Substitutions in an antibody Fv against a bacterial YCII-related domain-containing protein

The target sequence: MPKFVTIGYGDQEGYDRTPAAIRNAAHAHDAKLRKDGVLMGVAGKPIQVRNHEAARVETTPGPFMRSPLPVAGFAIIEAADMAEAIAMVSQTPCAVAHGVVEVWPLEQP

The starting Fv: VH: QVQLQQPGAELVKPGASVKLSCKASGYTFTLYSIHWVKQRPGRGLEWIGRISGNSGVTKYNEKFKSKATLTVDKPSSTAYMQLSSLTSEDSAVYYCARLDKFFDSYTNYWGQGTTLTVSS VL: QAVVTQESALTTSPGETVTLTCRSSTGAITDDDEVNWVQEKPDHLFTGLIGGVSYRAPGVPARFSGSLIGDKAALTITGAQTEDEAIYFCALRIDELWVFGGGTKLTVL

This is the structural model for those sequences.
Amino acid sequence: MPKFVTIGYGDQEGYDRTPAAIRNAAHAHDAKLRKDGVLMGVAGKPIQVRNHEAARVETTPGPFMRSPLPVAGFAIIEAADMAEAIAMVSQTPCAVAHGVVEVWPLEQP
Amino acid sequence: QVQLQQPGAELVKPGASVKLSCKASGYTFTLYSIHWVKQRPGRGLEWIGRISGNSGVTKYNEKFKSKATLTVDKPSSTAYMQLSSLTSEDSAVYYCARLDKFFDSYTNYWGQGTTLTVSS
Amino acid sequence: QAVVTQESALTTSPGETVTLTCRSSTGAITDDDEVNWVQEKPDHLFTGLIGGVSYRAPGVPARFSGSLIGDKAALTITGAQTEDEAIYFCALRIDELWVFGGGTKLTVL
Repeated sequence: MPKFVTIGYGDQEGYDRTPAAIRNAAHAHDAKLRKDGVLMGVAGKPIQVRNHEAARVETTPGPFMRSPLPVAGFAIIEAADMAEAIAMVSQTPCAVAHGVVEVWPLEQP
Repeated sequence: QVQLQQPGAELVKPGASVKLSCKASGYTFTLYSIHWVKQRPGRGLEWIGRISGNSGVTKYNEKFKSKATLTVDKPSSTAYMQLSSLTSEDSAVYYCARLDKFFDSYTNYWGQGTTLTVSS
Repeated sequence: QAVVTQESALTTSPGETVTLTCRSSTGAITDDDEVNWVQEKPDHLFTGLIGGVSYRAPGVPARFSGSLIGDKAALTITGAQTEDEAIYFCALRIDELWVFGGGTKLTVL
């Protein structure tokens, strides 16, 4: 079964502007996915790591990539194809609450 | 653990302005909004407004719209409230807090408050 | 403007169960509403107890619980202790604005 990595972008301001019925339905959708065994989580604080040519580990707080919305969460889903993966994530909180979900195929090595 | 750190006291003169700070730690600042609340003896709690940690978008209680200005500094995870044209009516304790629901997370975290005294 | 109403004072005894209520002038409080309960002890010591009607904050003693009773939000202290003597505020989110109740002074004798 093909796997997809999802990256949810959103913040509380977008969440708060979303009608309660829509927010609650999205939470119920995520709760069902979680119960079905989907690996998902809320994003913590990122740290950038560099160790160029294995010479010295250096860290910098914060995300490497800039975006208009912060990363709010991650998931790993299984779907037959991209169309099914899109359908699965289209009902998640980031998708419905003025956020964005990126869906990345996880390529096999 | 979530912490909202505020200075304990500020003493200012009437007619001046003051900028109160709220330094957040223990969570991703840009995901959440910071709320500001005024407490005067015998007057209960009044909600002043909120500001997004990510976008700086604000919402104000109409009563405070001309008095308070909310800003954020993302690199330092710090929210600010500037109070202008200070009078004795502005002497109060001012709290920052996280109040809103976000996803599956309900929040209710408060700073220790800053006591503002506007001297006559 | 919306008004949030709480009992002005309640008295209880150690070991007793006491319930504080929070009513909105705008209508019944439901599971879709955002209701926060906060405890104030001397020297402006604020502790968040309950969020989202019934979610107890981490580290808050299990004797504190939030619920709905009829049209009202409720904070119940099961087996009150002398250190629970405090002022208890509820706060409601109404149309993206937050409104605080007047607070309930709880005396434990």

The site spans a helical face, including Q12, D16, H27 and R34, and neighbouring strands and loops around D11, K45, P70 and A72. Target residues carry no prefix; H: and L: mark the antibody's heavy and light chains, each numbered sequentially. Every structure and effect described here is computed, not measured. Each mutant is built on and compared with the reference, the best design so far, and its substitutions are kept only if it takes over that role.

1. What does H:F102L/H:D104T do in CDR-H3? It is predicted to impair binding. Leucine keeps contact with Q12 and Y15 but loses D11, while threonine gives up the aspartate's hydrogen bond to H27 and salt bridge with R34. A new salt bridge between H:R50 and D16 apparently cannot compensate.

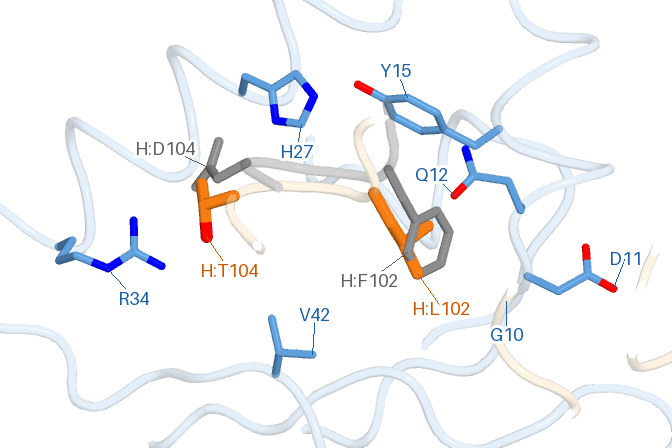
H:F102L/H:D104T near Q12, Y15, H27 and R34, with old side chains gray, new ones orange and target residues blue. Throughout, dashed lines are the polar contacts of just the one model drawn; the text follows the consensus of the predictions, so the two can differ.

2. How does CDR-H1 respond to H:Y27L/H:L31D? The mutant scores far below the reference. H:Y27 only grazes K45, whereas H:L31 rests on P70 and A72 and shares a backbone hydrogen bond with Q12. Burying a charge on that nonpolar patch is plausibly costly, but no reliable pose emerges to confirm it.

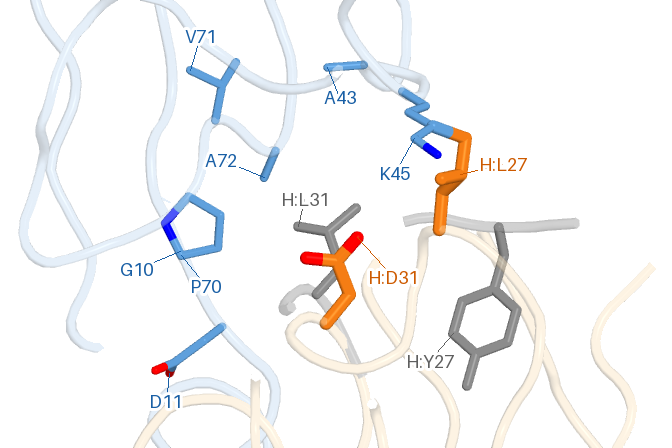
H:Y27L/H:L31D near K45, P70 and A72.

3. What about H:T30S/L:D32L, in the first CDR of each chain? The pair is predicted to be tolerated. Serine still lies against P70, and leucine replaces a hydrogen bond to N24 with packing. Neither the threonine's methyl group nor that bond seems essential.

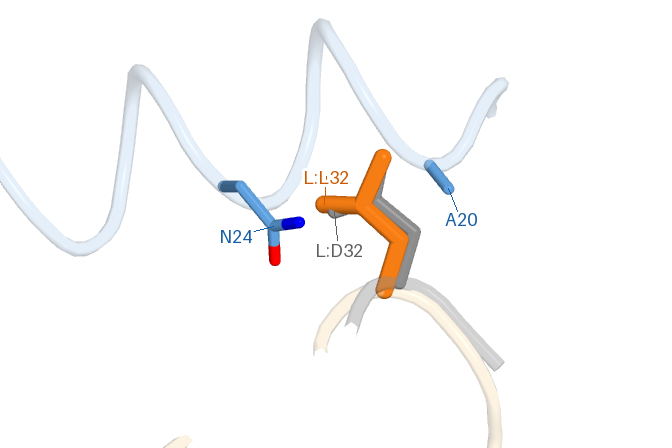
L:D32L near A20 and N24.

4. Where does H:N54I/H:D100N lead? It is expected to hurt binding. In CDR-H2, H:N54 hydrogen-bonds to D11 and the P68 backbone, which an isoleucine side chain cannot do. That loss may outweigh removing the H:D100 charge near D16, though the mutant's placement is too uncertain to tell.

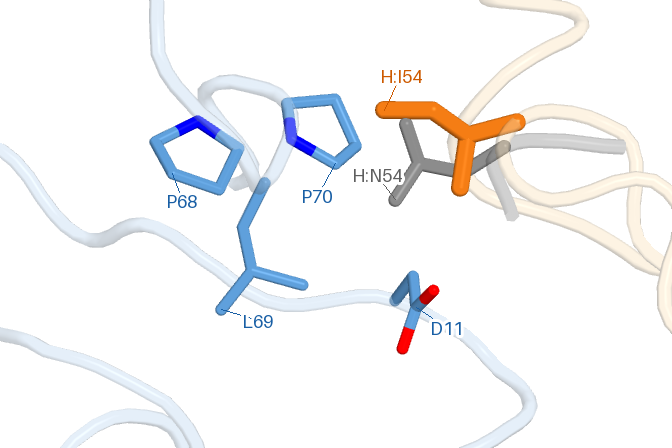
H:N54I near D11, P68 and P70.

5. What happens with H:T28L/H:T30W in CDR-H1? The change is predicted to be severely damaging. H:T28 skims the A43 to K45 loop, and H:T30 sits against P70, where tryptophan may be too large. Without a dependable model of the complex, crowding remains a guess.

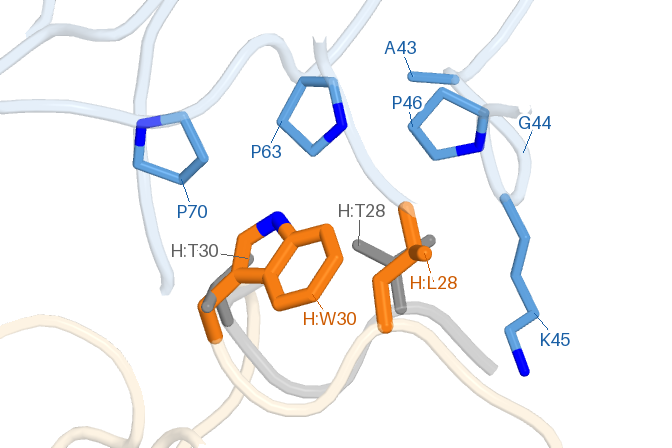
H:T28L/H:T30W near G44, K45 and P70.

6. How does H:R50Y/H:N54D fare in CDR-H2? It scores far below the reference, with no trustworthy pose. H:R50 hardly reaches E13, so suspicion falls on H:N54D: aspartate cannot donate the amide's hydrogen bonds and would put a negative charge beside D11.

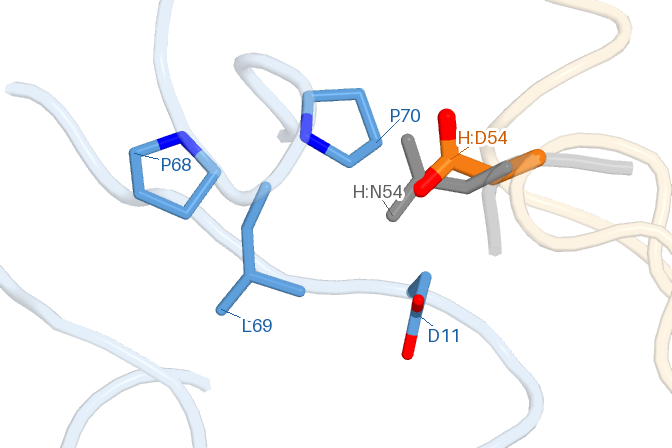
H:N54D near D11, P68 and P70.

7. What follows from H:F103I/H:D104E in CDR-H3? Predicted binding is essentially unchanged. Isoleucine leaves the ring's contacts with P93 and C94 for V42 and A72, and makes a backbone hydrogen bond to H27. Glutamate loses the aspartate's bond to H27 and approaches the like-charged D30, but preserves the R34 salt bridge, which may be what matters.

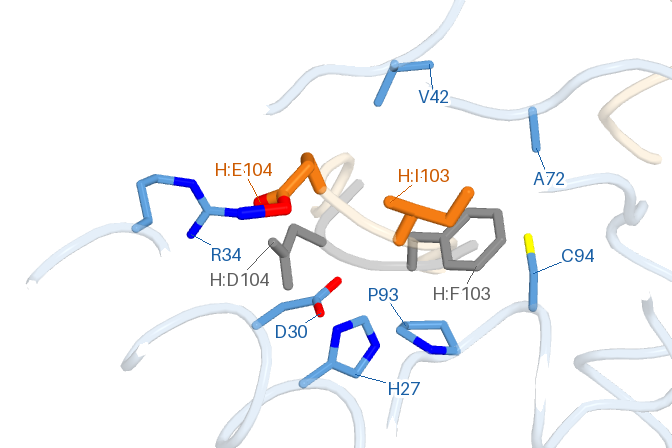
H:F103I/H:D104E near H27, R34, V42 and A72.

8. What is the effect of H:T28Y/H:L99M, in CDR-H1 and CDR-H3? It is predicted to improve binding and becomes the reference. Where threonine hardly met the target, tyrosine lies across G44, K45, P46 and P70, and H:F103 gains a backbone hydrogen bond to Y15. Neither side chain at H:99 makes lasting contact, so the ring is the likelier cause, glycine and proline offering it good packing surfaces.

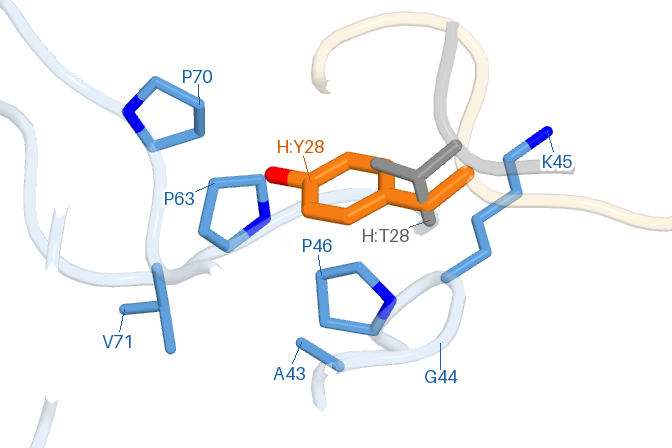
H:T28Y near G44, K45, P46 and P70.

9. How does H:L31M/L:R93D compare? It scores below the new reference. Methionine reproduces the leucine's contacts, but in CDR-L3 the arginine's packing and hydrogen bond to the D16 backbone vanish, as does the bond from H:F103 to Y15. An aspartate probably suits the neighbourhood of the acidic D16 poorly.

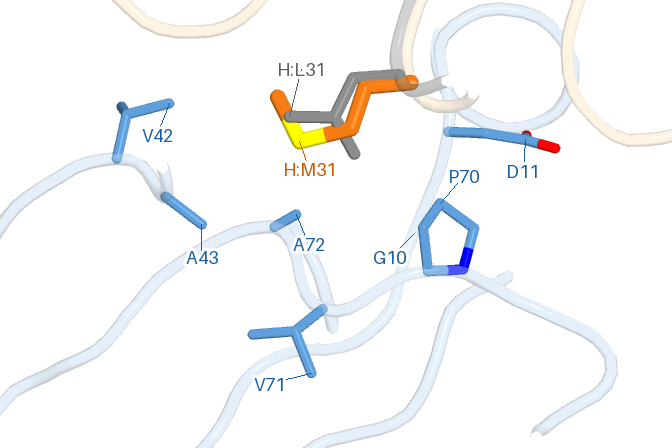
H:L31M near P70 and A72.

10. And H:L31I/L:E96S? This pair is predicted to be tolerated. Isoleucine, another aliphatic residue, keeps the packing on P70 and A72 and the backbone bond to Q12. In CDR-L3, L:E96 only brushes R17, so serine has little to lose.

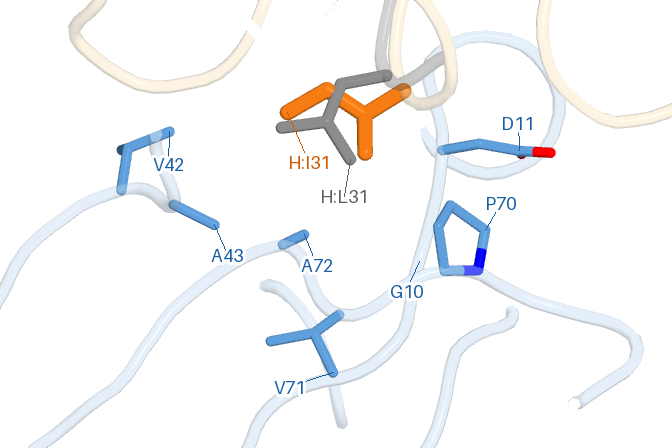
H:L31I near P70 and A72.

11. What comes of H:Y28F/H:R50S? The mutant scores about level with the reference. Phenylalanine covers the same G44, K45, P46 and P70 surface, suggesting that the hydroxyl is dispensable. Serine forfeits only the arginine's glancing contacts with E13 and D16.

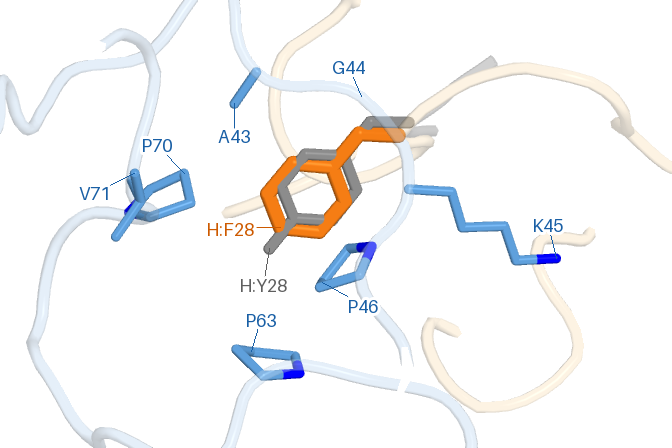
H:Y28F near G44, K45, P46 and P70.

12. How does CDR-H3 take H:F102P/H:F103W? It is expected neither to help nor to hurt. Proline retains Q12 and Y15 but loses D11, while tryptophan moves from P93 and C94 toward G10, D11 and V42. The backbone hydrogen bond of H:K101 switches from Q12 to Y15, so the loop seems able to settle in more than one way.

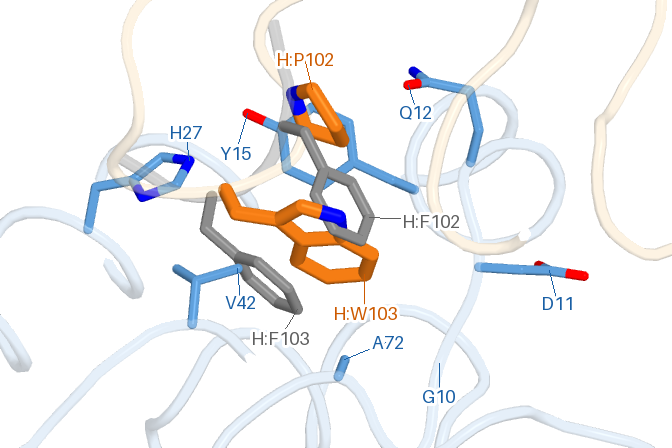
H:F102P/H:F103W near D11, Q12, Y15 and V42.

13. What does H:R50I/H:D100Q change? Predicted binding stays about the same. Glutamine replaces a like-charge approach to D16 with a hydrogen bond, and isoleucine remains peripheral. The loss of the bond between H:F103 and Y15 may offset that apparently favorable chemistry.

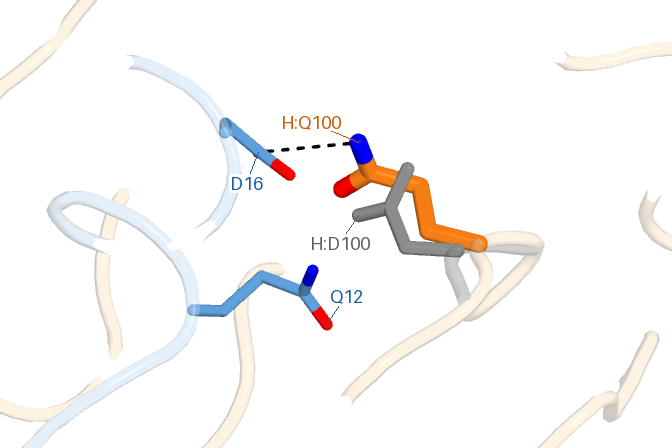
H:D100Q near Q12 and D16.

14. What do we get from H:Y28W/H:L31F in CDR-H1? The pair is predicted to impair binding sharply. Tryptophan exchanges G44 for P63, and phenylalanine extends onto G10, D11 and Q12. Meanwhile H:S33 stops packing on Q12, and H:F102 loses both D11 and Q12. The added bulk seems to displace its neighbours, though either ring could be responsible.

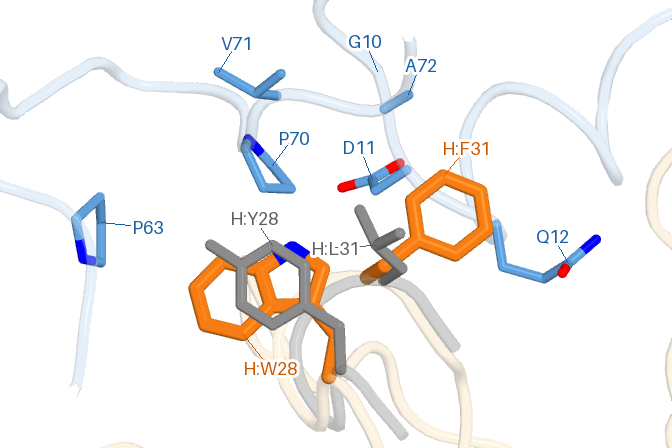
H:Y28W/H:L31F near D11, Q12, P63 and P70.

15. Where does H:Y28I/L:D32L land? It scores below the reference. Isoleucine reaches G44 and K45 but not P46 or P70, and leucine loses the hydrogen bond to N24. Since L:D32L was tolerated in mutant 3, the missing ring is the more probable cause.

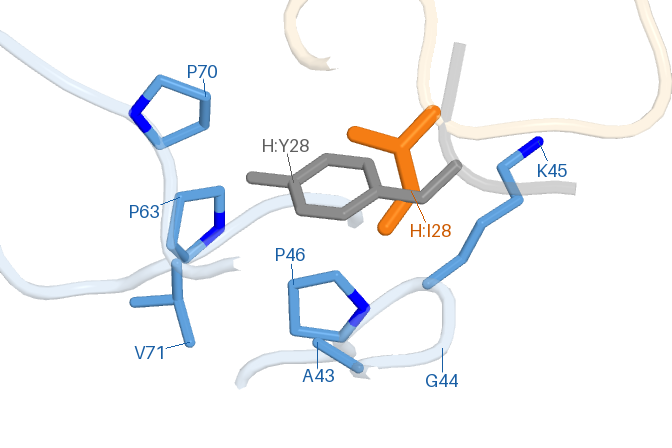
H:Y28I near G44, K45, P46 and P70.

16. What of H:L31E/H:F102I? It is expected to hurt binding badly, and the complex cannot be placed reliably. Glutamate would bring charge to P70 and A72, echoing mutant 2, although removing the ring that lies on D11, Q12 and Y15 may contribute.

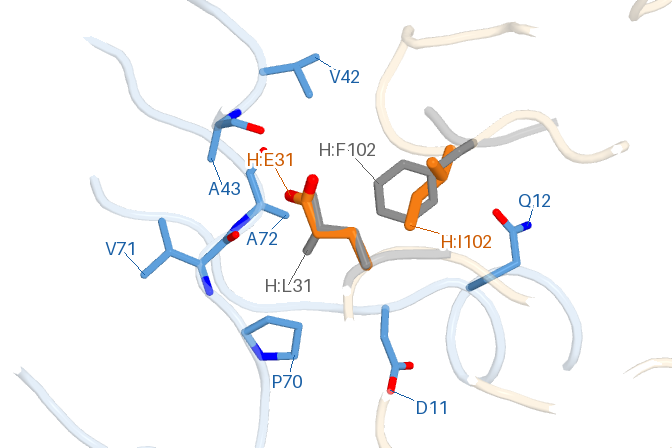
H:L31E/H:F102I near D11, Q12, P70 and A72.

17. What results from H:D100G/H:K101T in CDR-H3? The pair is predicted to be advantageous and becomes the reference. Glycine removes the charge near D16, while threonine sheds the lysine's packing on Y15 and H27 but keeps its backbone bond to Q12. H:S33 and H:M99 now form backbone hydrogen bonds to Q12 too. Charge removal brought no net gain in mutant 13, so smaller side chains may help by letting the loop seat better.

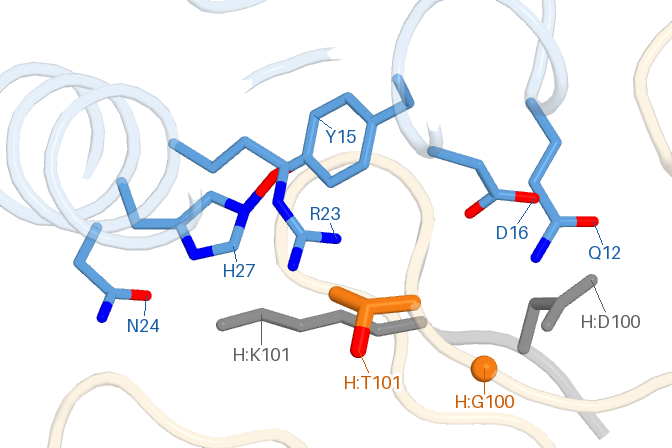
H:D100G/H:K101T near Q12, Y15, D16 and H27.

18. How does H:Y106R/L:D32Y perform? It scores about the same as the reference. In CDR-H3, neither side chain at H:106 engages the target consistently. In CDR-L1, tyrosine trades the hydrogen bond to N24 for packing across A20 and A21, apparently an even exchange.

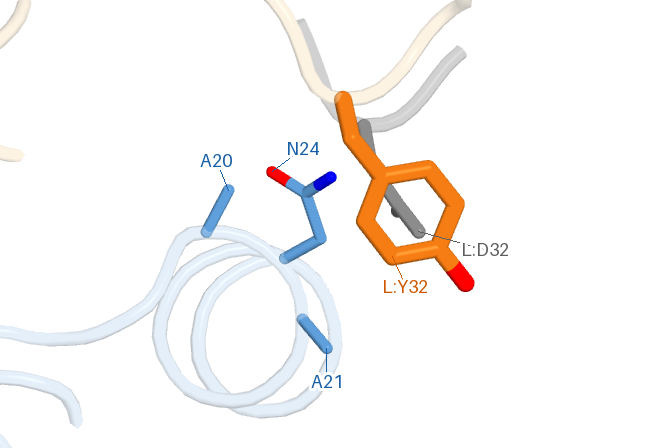
L:D32Y near A20, A21 and N24.

The best design overall is mutant 17, carrying H:T28Y/H:L99M/H:D100G/H:K101T. It scores far above the start, and its modelled interface is moderately confident.

Its sequence: VH: QVQLQQPGAELVKPGASVKLSCKASGYYFTLYSIHWVKQRPGRGLEWIGRISGNSGVTKYNEKFKSKATLTVDKPSSTAYMQLSSLTSEDSAVYYCARMGTFFDSYTNYWGQGTTLTVSS VL: QAVVTQESALTTSPGETVTLTCRSSTGAITDDDEVNWVQEKPDHLFTGLIGGVSYRAPGVPARFSGSLIGDKAALTITGAQTEDEAIYFCALRIDELWVFGGGTKLTVL

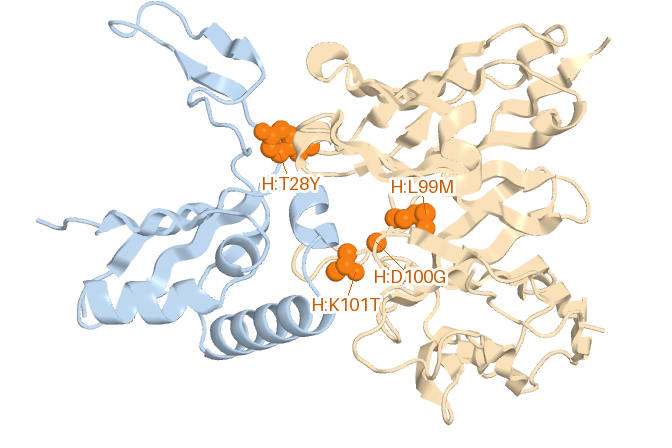
The final complex, with the target pale blue, the binder pale orange and side chains that differ from the start as orange spheres.

What does this target want? Because substitutions came in pairs, individual preferences are inferences. The predictions favor tyrosine or phenylalanine at H:28, along the G44 to P46 loop, a small residue at H:30, and a medium aliphatic one at H:31 against P70 and A72. They favor asparagine at H:54 beside D11, and small residues at H:100 and H:101, with the surrounding backbone hydrogen-bonded to Q12. Nonpolar residues suit H:102 and H:103, with some freedom of shape, while an acid at H:104 pairs with R34 and arginine at L:93 meets D16. H:50, H:106, L:32 and L:96 look more permissive.

The predictions argue against acids at H:31, H:54 or L:93, isoleucine at H:28 or H:54, and giving up the R34 salt bridge. They also discourage crowding CDR-H1 with tryptophan at H:30, or with tryptophan at H:28 alongside phenylalanine at H:31.